Researcher: The starting design is a 64-residue minibinder: MSKRAKIYYKFFKSLIEYLRKETKSDKIDILDKASEKLAKKYPGNGGYPIFVYKFIILLKKLFD

Its target is a hemerythrin HHE cation binding domain-containing protein from an unclassified Sphingobium: MDLTELCRQHEELHVLAGKLSRAVADDRVPQAIGALRWQFARLLMAHLALEDRIFYPGVQRMADEQLRTTAQRLQIEMGPLGEAFAAYMTRWSDHRIAGEWADFCQETREIVKSLMSRIDQEERTLIPMLNKNLASPISVRRAG

Predicted structure:
């Protein structure tokens, strides 16, 4: 398992989240943020899919039980956040954003904070544990 | 269709609608048709990660 793409996506998500947070910081000054918002959304969805398709299944094949348990908890916690984000994107059309800018900003700040807090947990706990395990010659469970 | 699958289906239809407004490209019709085929091939909660992955790969090919 190569963590290079996962970590690259984390870096890009931090950059886009910062740009988006700055763009929605002023509840009184509407911004044209459709491109930025959908750029963040596309990357986030690609990241969640990479995790569910490659990363988490790879972790569950590894011998370290603490690593597997931690990853399972984080994967379970991310599911509802991903669903909430997808629903948030659908609720906020360009037309609605223009008419309800202040409410949009509040929801955007809240959902971005929740998503990035979860990504920070991955970076602080799961990725260091995984890097340690991948350096080991015997790092995967025997397949059942 | 499961609740999770419905949420993501609506999300991707919203993304396609946004892209139609921004790019005005025939490539969006290709993406839209492909997304429907992918949704049928990978239904439900277990299939959505593969659906999302293949959708994003196609999007990159068409617009990068």

How does the binder sit?

Modeller: Every structure and binding outcome here is computed rather than measured. Two binder helices lie against a helical face of the target. On helix 1, Ile7, Tyr8, Phe11, Ser14, Leu15 and Tyr18 cover a patch that includes target Trp38, Met45 and Ala86, while binder Arg4 pairs with acidic residues. Helix 3 lies along target Arg42, Met45, Ala46, Ala49, Asp52 and Arg53.

Researcher: What happens with p.Tyr8Leu and p.Ile56Val together in the binder?

Modeller: Tyr8 rests against target Met45, Glu83 and Ala86 and hydrogen-bonds to the backbone of Gly82 and Glu83. Binder Ile56 meets target Ala46. The pair is predicted to be very damaging, and no reliable pose emerges. Both side chains shrink, which may loosen the fit, but their effects cannot be separated.

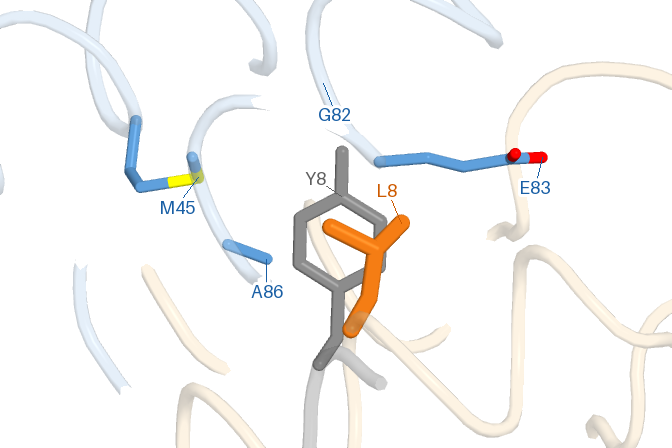
Binder p.Tyr8Leu, with the old side chain gray, the new one orange, and target Met45, Gly82, Glu83 and Ala86 blue. Each close-up shows one of several predicted models, with close polar atoms joined by dashes; the discussion ignores those that don't recur across predictions.

Researcher: And p.Ile56Lys alone, at that contact with target Ala46?

Modeller: Predicted binding is much weaker. The lysine only grazes Ala46, and binder Leu59 loses target Arg42, although binder Lys10 gains target Thr90. A charged side chain probably suits this small nonpolar spot poorly.

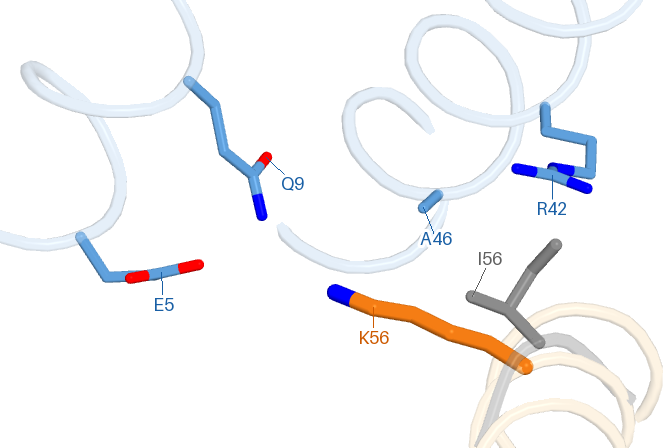
Binder p.Ile56Lys with target Glu5, Gln9, Arg42 and Ala46.

Researcher: What about p.Phe11Trp with p.Tyr18Phe?

Modeller: Phe11 sits among target Trp38, Ala41, Met45, Ala86 and Met89. Binder Tyr18 touches target Gly34 and Trp38 and hydrogen-bonds to the backbone of Ala35. This candidate underperforms badly in silico, with no dependable placement. The larger ring might crowd the pocket, or the missing hydroxyl might matter.

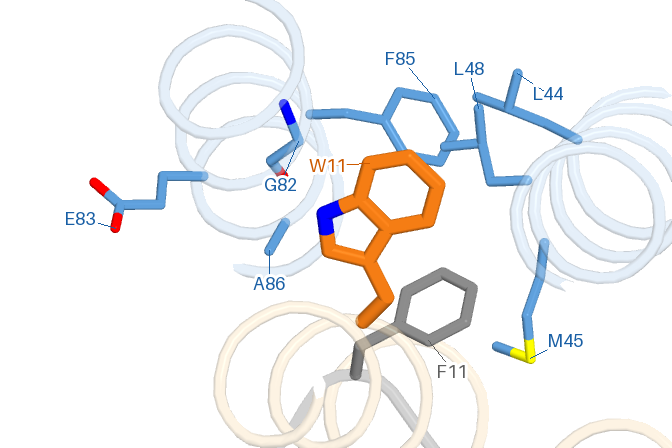
Binder p.Phe11Trp with target residues including Met45, Phe85 and Ala86.

Researcher: How do p.Leu15Lys and p.Tyr18Gly fare?

Modeller: Leu15 lies against target Trp38 and Arg42, and binder Tyr18 covers the same tryptophan. The substitutions are predicted to impair binding severely, leaving the pose uncertain. Adding a charge and removing a ring plausibly strips nonpolar cover from target Trp38, and glycine may also destabilize the helix.

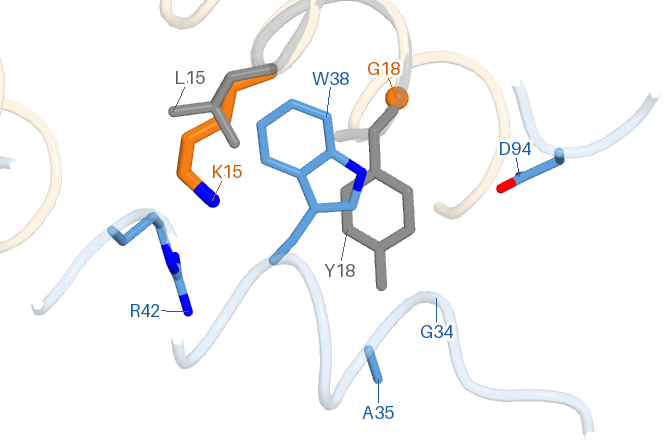
Binder p.Leu15Lys and p.Tyr18Gly, laid onto the earlier design's pose, with target Gly34, Ala35, Trp38, Arg42 and Asp94.

Researcher: What does p.Ile7Leu do?

Modeller: Ile7 contacts target Glu83, Ala86 and Ala87. The swap is predicted to be very harmful. Leucine keeps Glu83 and Ala86 but misses Ala87, and binder Tyr8 loses both its packing and its hydrogen bond with target Glu83. These side chains are isomers, so branching seems to matter, perhaps for seating the neighbouring tyrosine too.

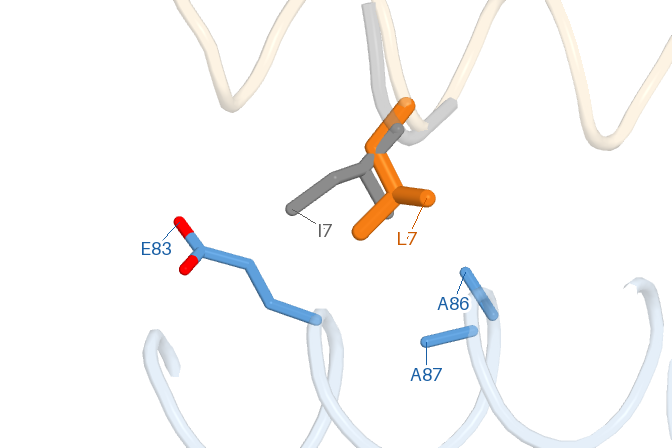
Binder p.Ile7Leu with target Glu83, Ala86 and Ala87.

Researcher: And p.Arg4Leu combined with p.Leu15Ile?

Modeller: Arg4 forms salt bridges with target Asp52 and Glu83, while binder Leu15 meets target Trp38 and Arg42. Predicted binding is far weaker, and the binder has no trustworthy position. Lost charge pairing could be responsible, as could the altered shape beside the tryptophan.

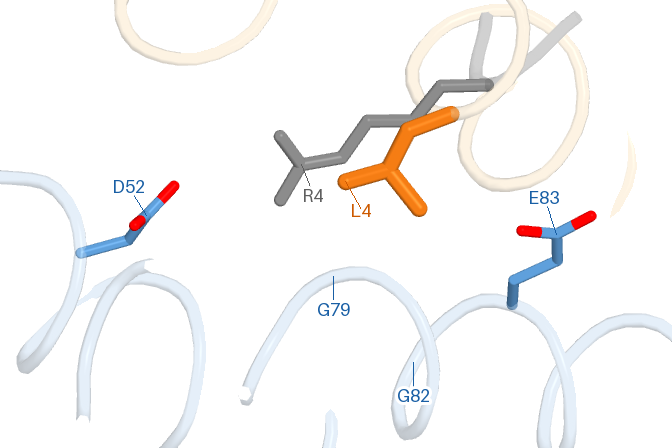
Binder p.Arg4Leu with target Asp52, Gly79, Gly82 and Glu83.

Researcher: What comes of p.Tyr8His?

Modeller: The tyrosine spans from target Met45 to Ala86 and the backbone of Gly82 and Glu83. Replacing it is predicted to be highly damaging. Histidine retains only the Met45 contact, probably because it is too short to reach the backbone as the tyrosine hydroxyl does.

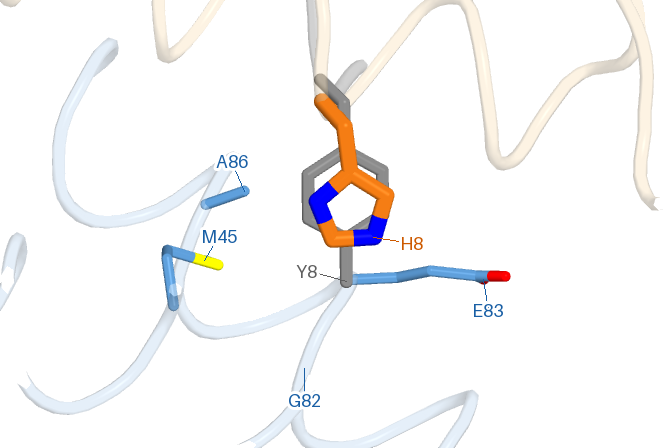
Binder p.Tyr8His with target Met45, Gly82, Glu83 and Ala86.

Researcher: How about p.Tyr53Leu, on helix 3?

Modeller: Binder Tyr53 leans on target Arg53. The substitution is predicted to be tolerated, with about the same result as before. Leucine touches target Ala49 and Leu50 as well as Arg53, suggesting that nonpolar packing here needs no ring. The added contacts bring no clear advantage, so the starting design remains the running best.

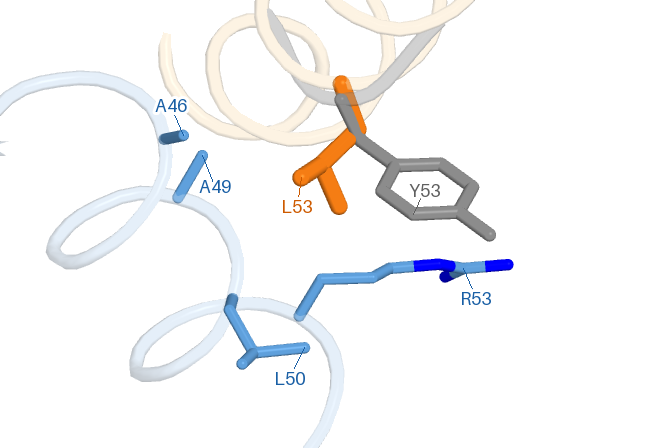
Binder p.Tyr53Leu with target Ala46, Ala49, Leu50 and Arg53.

Researcher: What happens with p.Lys3Arg and p.Arg4Lys?

Modeller: On helix 1, Lys3 has no lasting target contact, while Arg4 bridges target Asp52 and Glu83. Together the substitutions are predicted to improve binding, and this candidate becomes the running best. Both new residues form salt bridges with Glu83, and position 4 gives up Asp52. Concentrating positive charge around that glutamate may help, though neither substitution can take the credit alone.

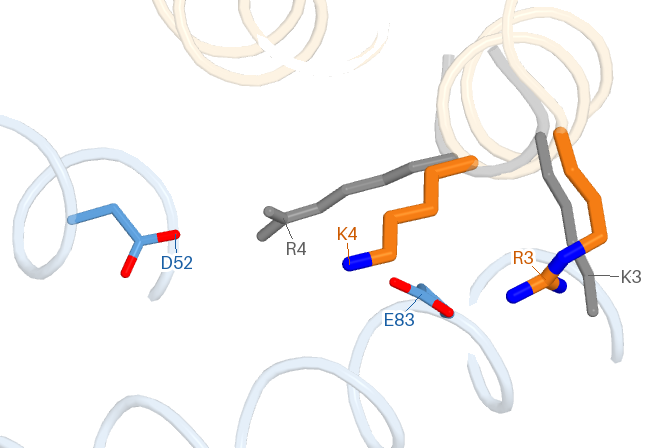
Binder p.Arg4Lys and p.Lys3Arg with target Asp52 and Glu83.

Researcher: And p.Pro49Lys on that background?

Modeller: In the running best, Pro49 on helix 3 only brushes target Arg53. The candidate outperforms it in silico, so the lysine is carried forward. It makes light contact with target Asp52 and Gln75. A positive charge near the aspartate may be favorable, or removing proline may relax the helix, but such faint contacts do not settle it.

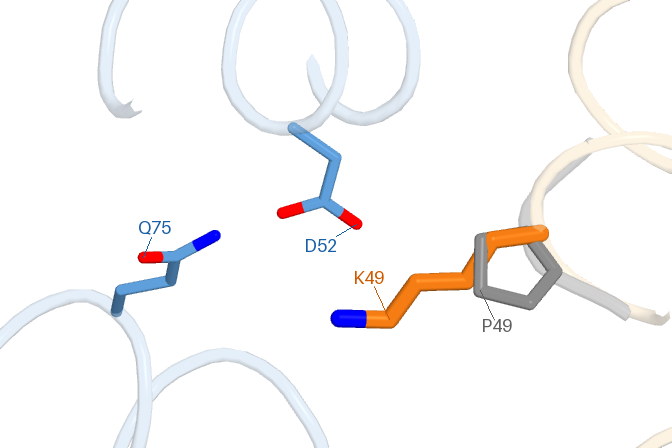
Binder p.Pro49Lys with target Asp52 and Gln75.

Researcher: What about p.Phe11Leu with p.Leu15Val?

Modeller: Phe11 fills its pocket around target Trp38, Met45 and Met89, and its backbone now hydrogen-bonds to target Thr90. Binder Leu15 still meets target Trp38 and Arg42. The pair is predicted to be very harmful, and no convincing complex forms. The smaller side chains probably leave the hydrophobic patch underfilled, though either could dominate.

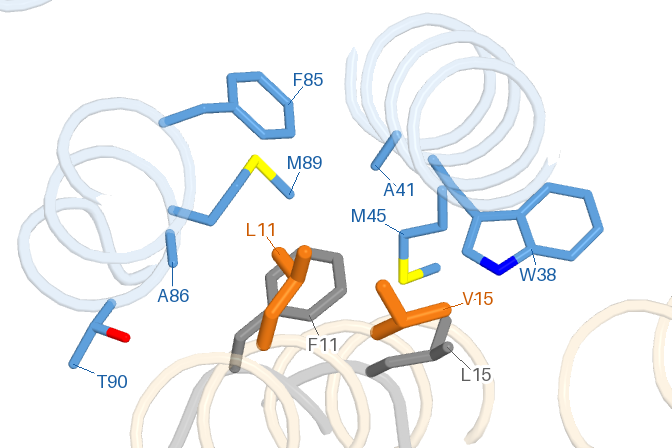
Binder p.Phe11Leu and p.Leu15Val with target residues including Trp38, Met45 and Met89.

Researcher: How does p.Ala5Val fare?

Modeller: Ala5, on helix 1, makes no consistent contact with the target. Predicted binding is stronger with valine, which joins the running best. It makes no consistent contact either, so the contacts do not explain the gain.

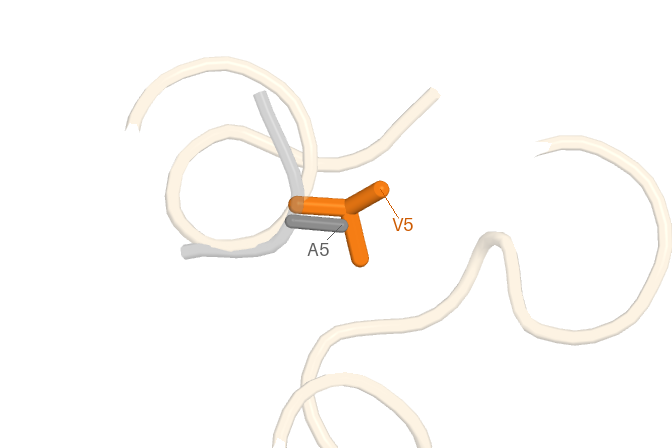
Binder p.Ala5Val, with no target residue close enough to be drawn.

Researcher: What does p.Tyr8Ser do?

Modeller: Tyr8 still lies against target Met45, Glu83 and Ala86, hydrogen-bonding to the Glu83 backbone. Serine is predicted to impair binding greatly, and the pose is unresolved. It has a hydroxyl but lacks the ring's reach and surface. As with histidine, and possibly leucine, a shorter side chain seems unable to do tyrosine's job.

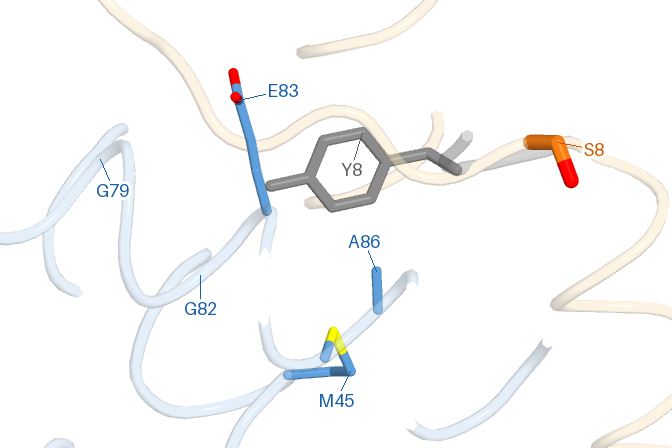
Binder p.Tyr8Ser with target Met45, Gly79, Gly82, Glu83 and Ala86.

Researcher: And p.Leu19Arg?

Modeller: Leu19, on helix 1, just skims target Arg42. The candidate heavily underperforms the running best in silico and cannot be placed with confidence. Repulsion between the arginines is one possible cause, and disturbed packing within the binder is another.

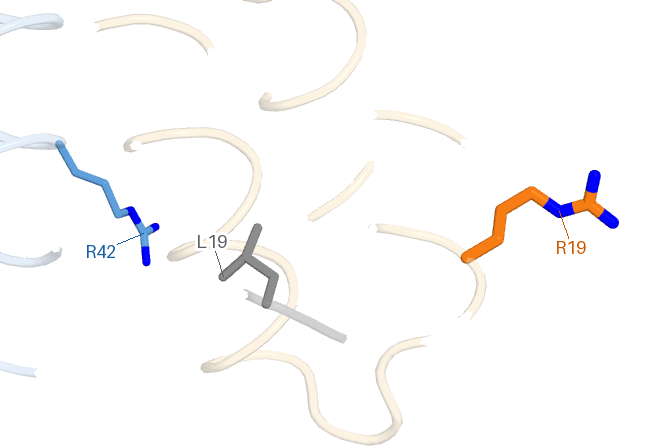
Binder p.Leu19Arg, laid onto the earlier design's pose, with target Arg42.

Researcher: What comes of p.Lys4Tyr with p.Leu59Gln?

Modeller: In the running best, Lys4 rests against target Glu83, and Leu59 on helix 3 lightly touches target Arg42. Predicted binding is much weaker. The new residues keep those contacts, while binder Ile56 loses target Ala49 and binder Lys10 gains target Thr90. Removing a positive charge near the glutamate may cost something, as may a more polar helix 3, but the cause is unclear.

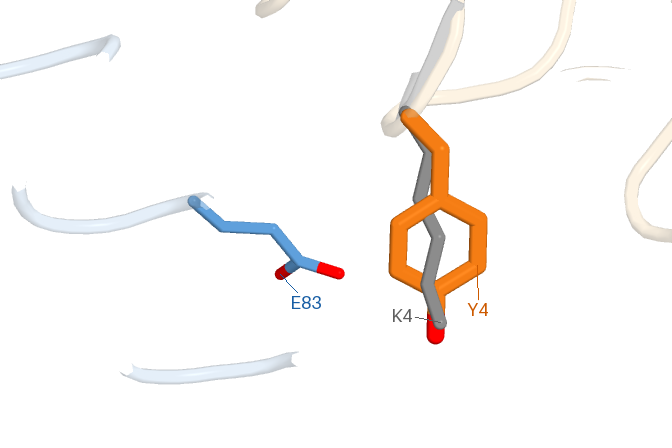
Binder p.Lys4Tyr with target Glu83.

Researcher: How about p.Phe11Met?

Modeller: Phe11 is surrounded by target Trp38, Ala41, Met45, Ala86 and Met89. Methionine is predicted to be damaging, though less so than the other losing candidates. It keeps most of the pocket and the backbone bond to target Thr90, trading Ala41 for Phe85. Elsewhere, binder Lys21 loses its salt bridge with target Asp94, and binder Ile56 loses target Ala49. A flexible chain may seat the binder less firmly than a flat ring.

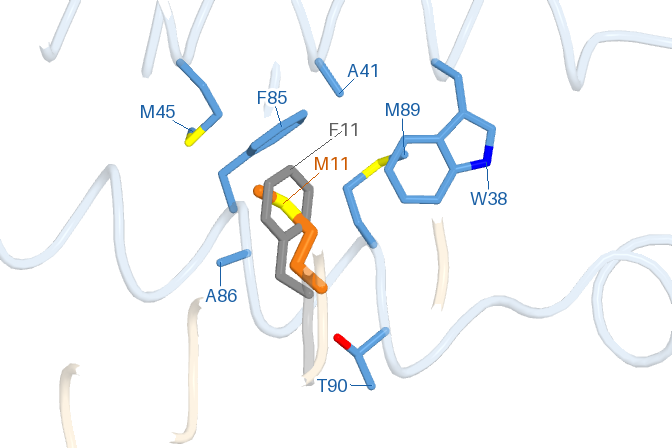
Binder p.Phe11Met with target Trp38, Ala41, Met45, Phe85, Ala86, Met89 and Thr90.

Researcher: Which design is best overall?

Modeller: The one carrying p.Lys3Arg, p.Arg4Lys, p.Ala5Val and p.Pro49Lys. Its predicted binding is far stronger than the starting design's, with a confidently modelled interface in which binder Lys49 forms a salt bridge with target Asp52. Its sequence is: MSRKVKIYYKFFKSLIEYLRKETKSDKIDILDKASEKLAKKYPGNGGYKIFVYKFIILLKKLFD

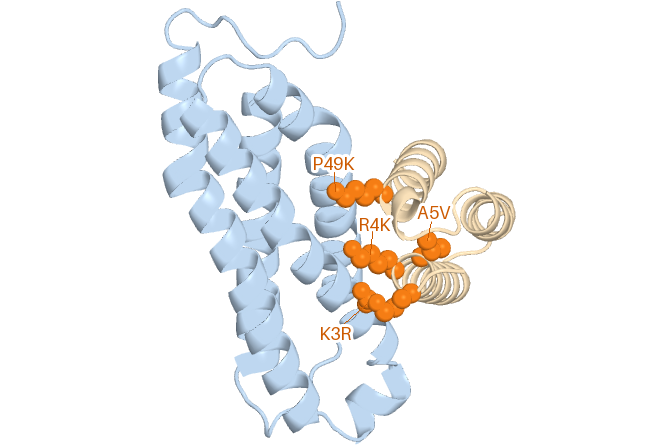
The whole final complex, with the target pale blue, the binder pale orange and the side chains that differ from the start as orange spheres.

Researcher: What does this target want from a binder?

Modeller: The predictions favor a closely fitted hydrophobic face on helix 1. That means isoleucine at binder position 7 against target Ala87, tyrosine at 8 reaching from target Met45 to the Glu83 backbone, and phenylalanine at 11 among target Trp38, Met45 and Met89. Binder Leu15 and Tyr18 over that tryptophan also look worth keeping, although the evidence comes only from paired substitutions.

Around that face, they favor positive side chains near the target's acids: arginine at 3 together with lysine at 4 by Glu83, and lysine at 49 by Asp52. On helix 3, isoleucine suits position 56, while 53 accepts tyrosine or leucine. Valine is favored at 5 for no evident reason.

They argue against shortening binder Tyr8, replacing the Phe11 ring, or putting positive charge at 19 or 56, and possibly 15, near target Arg42. Even a swap as mild as leucine for isoleucine at 7 is predicted to cost a great deal.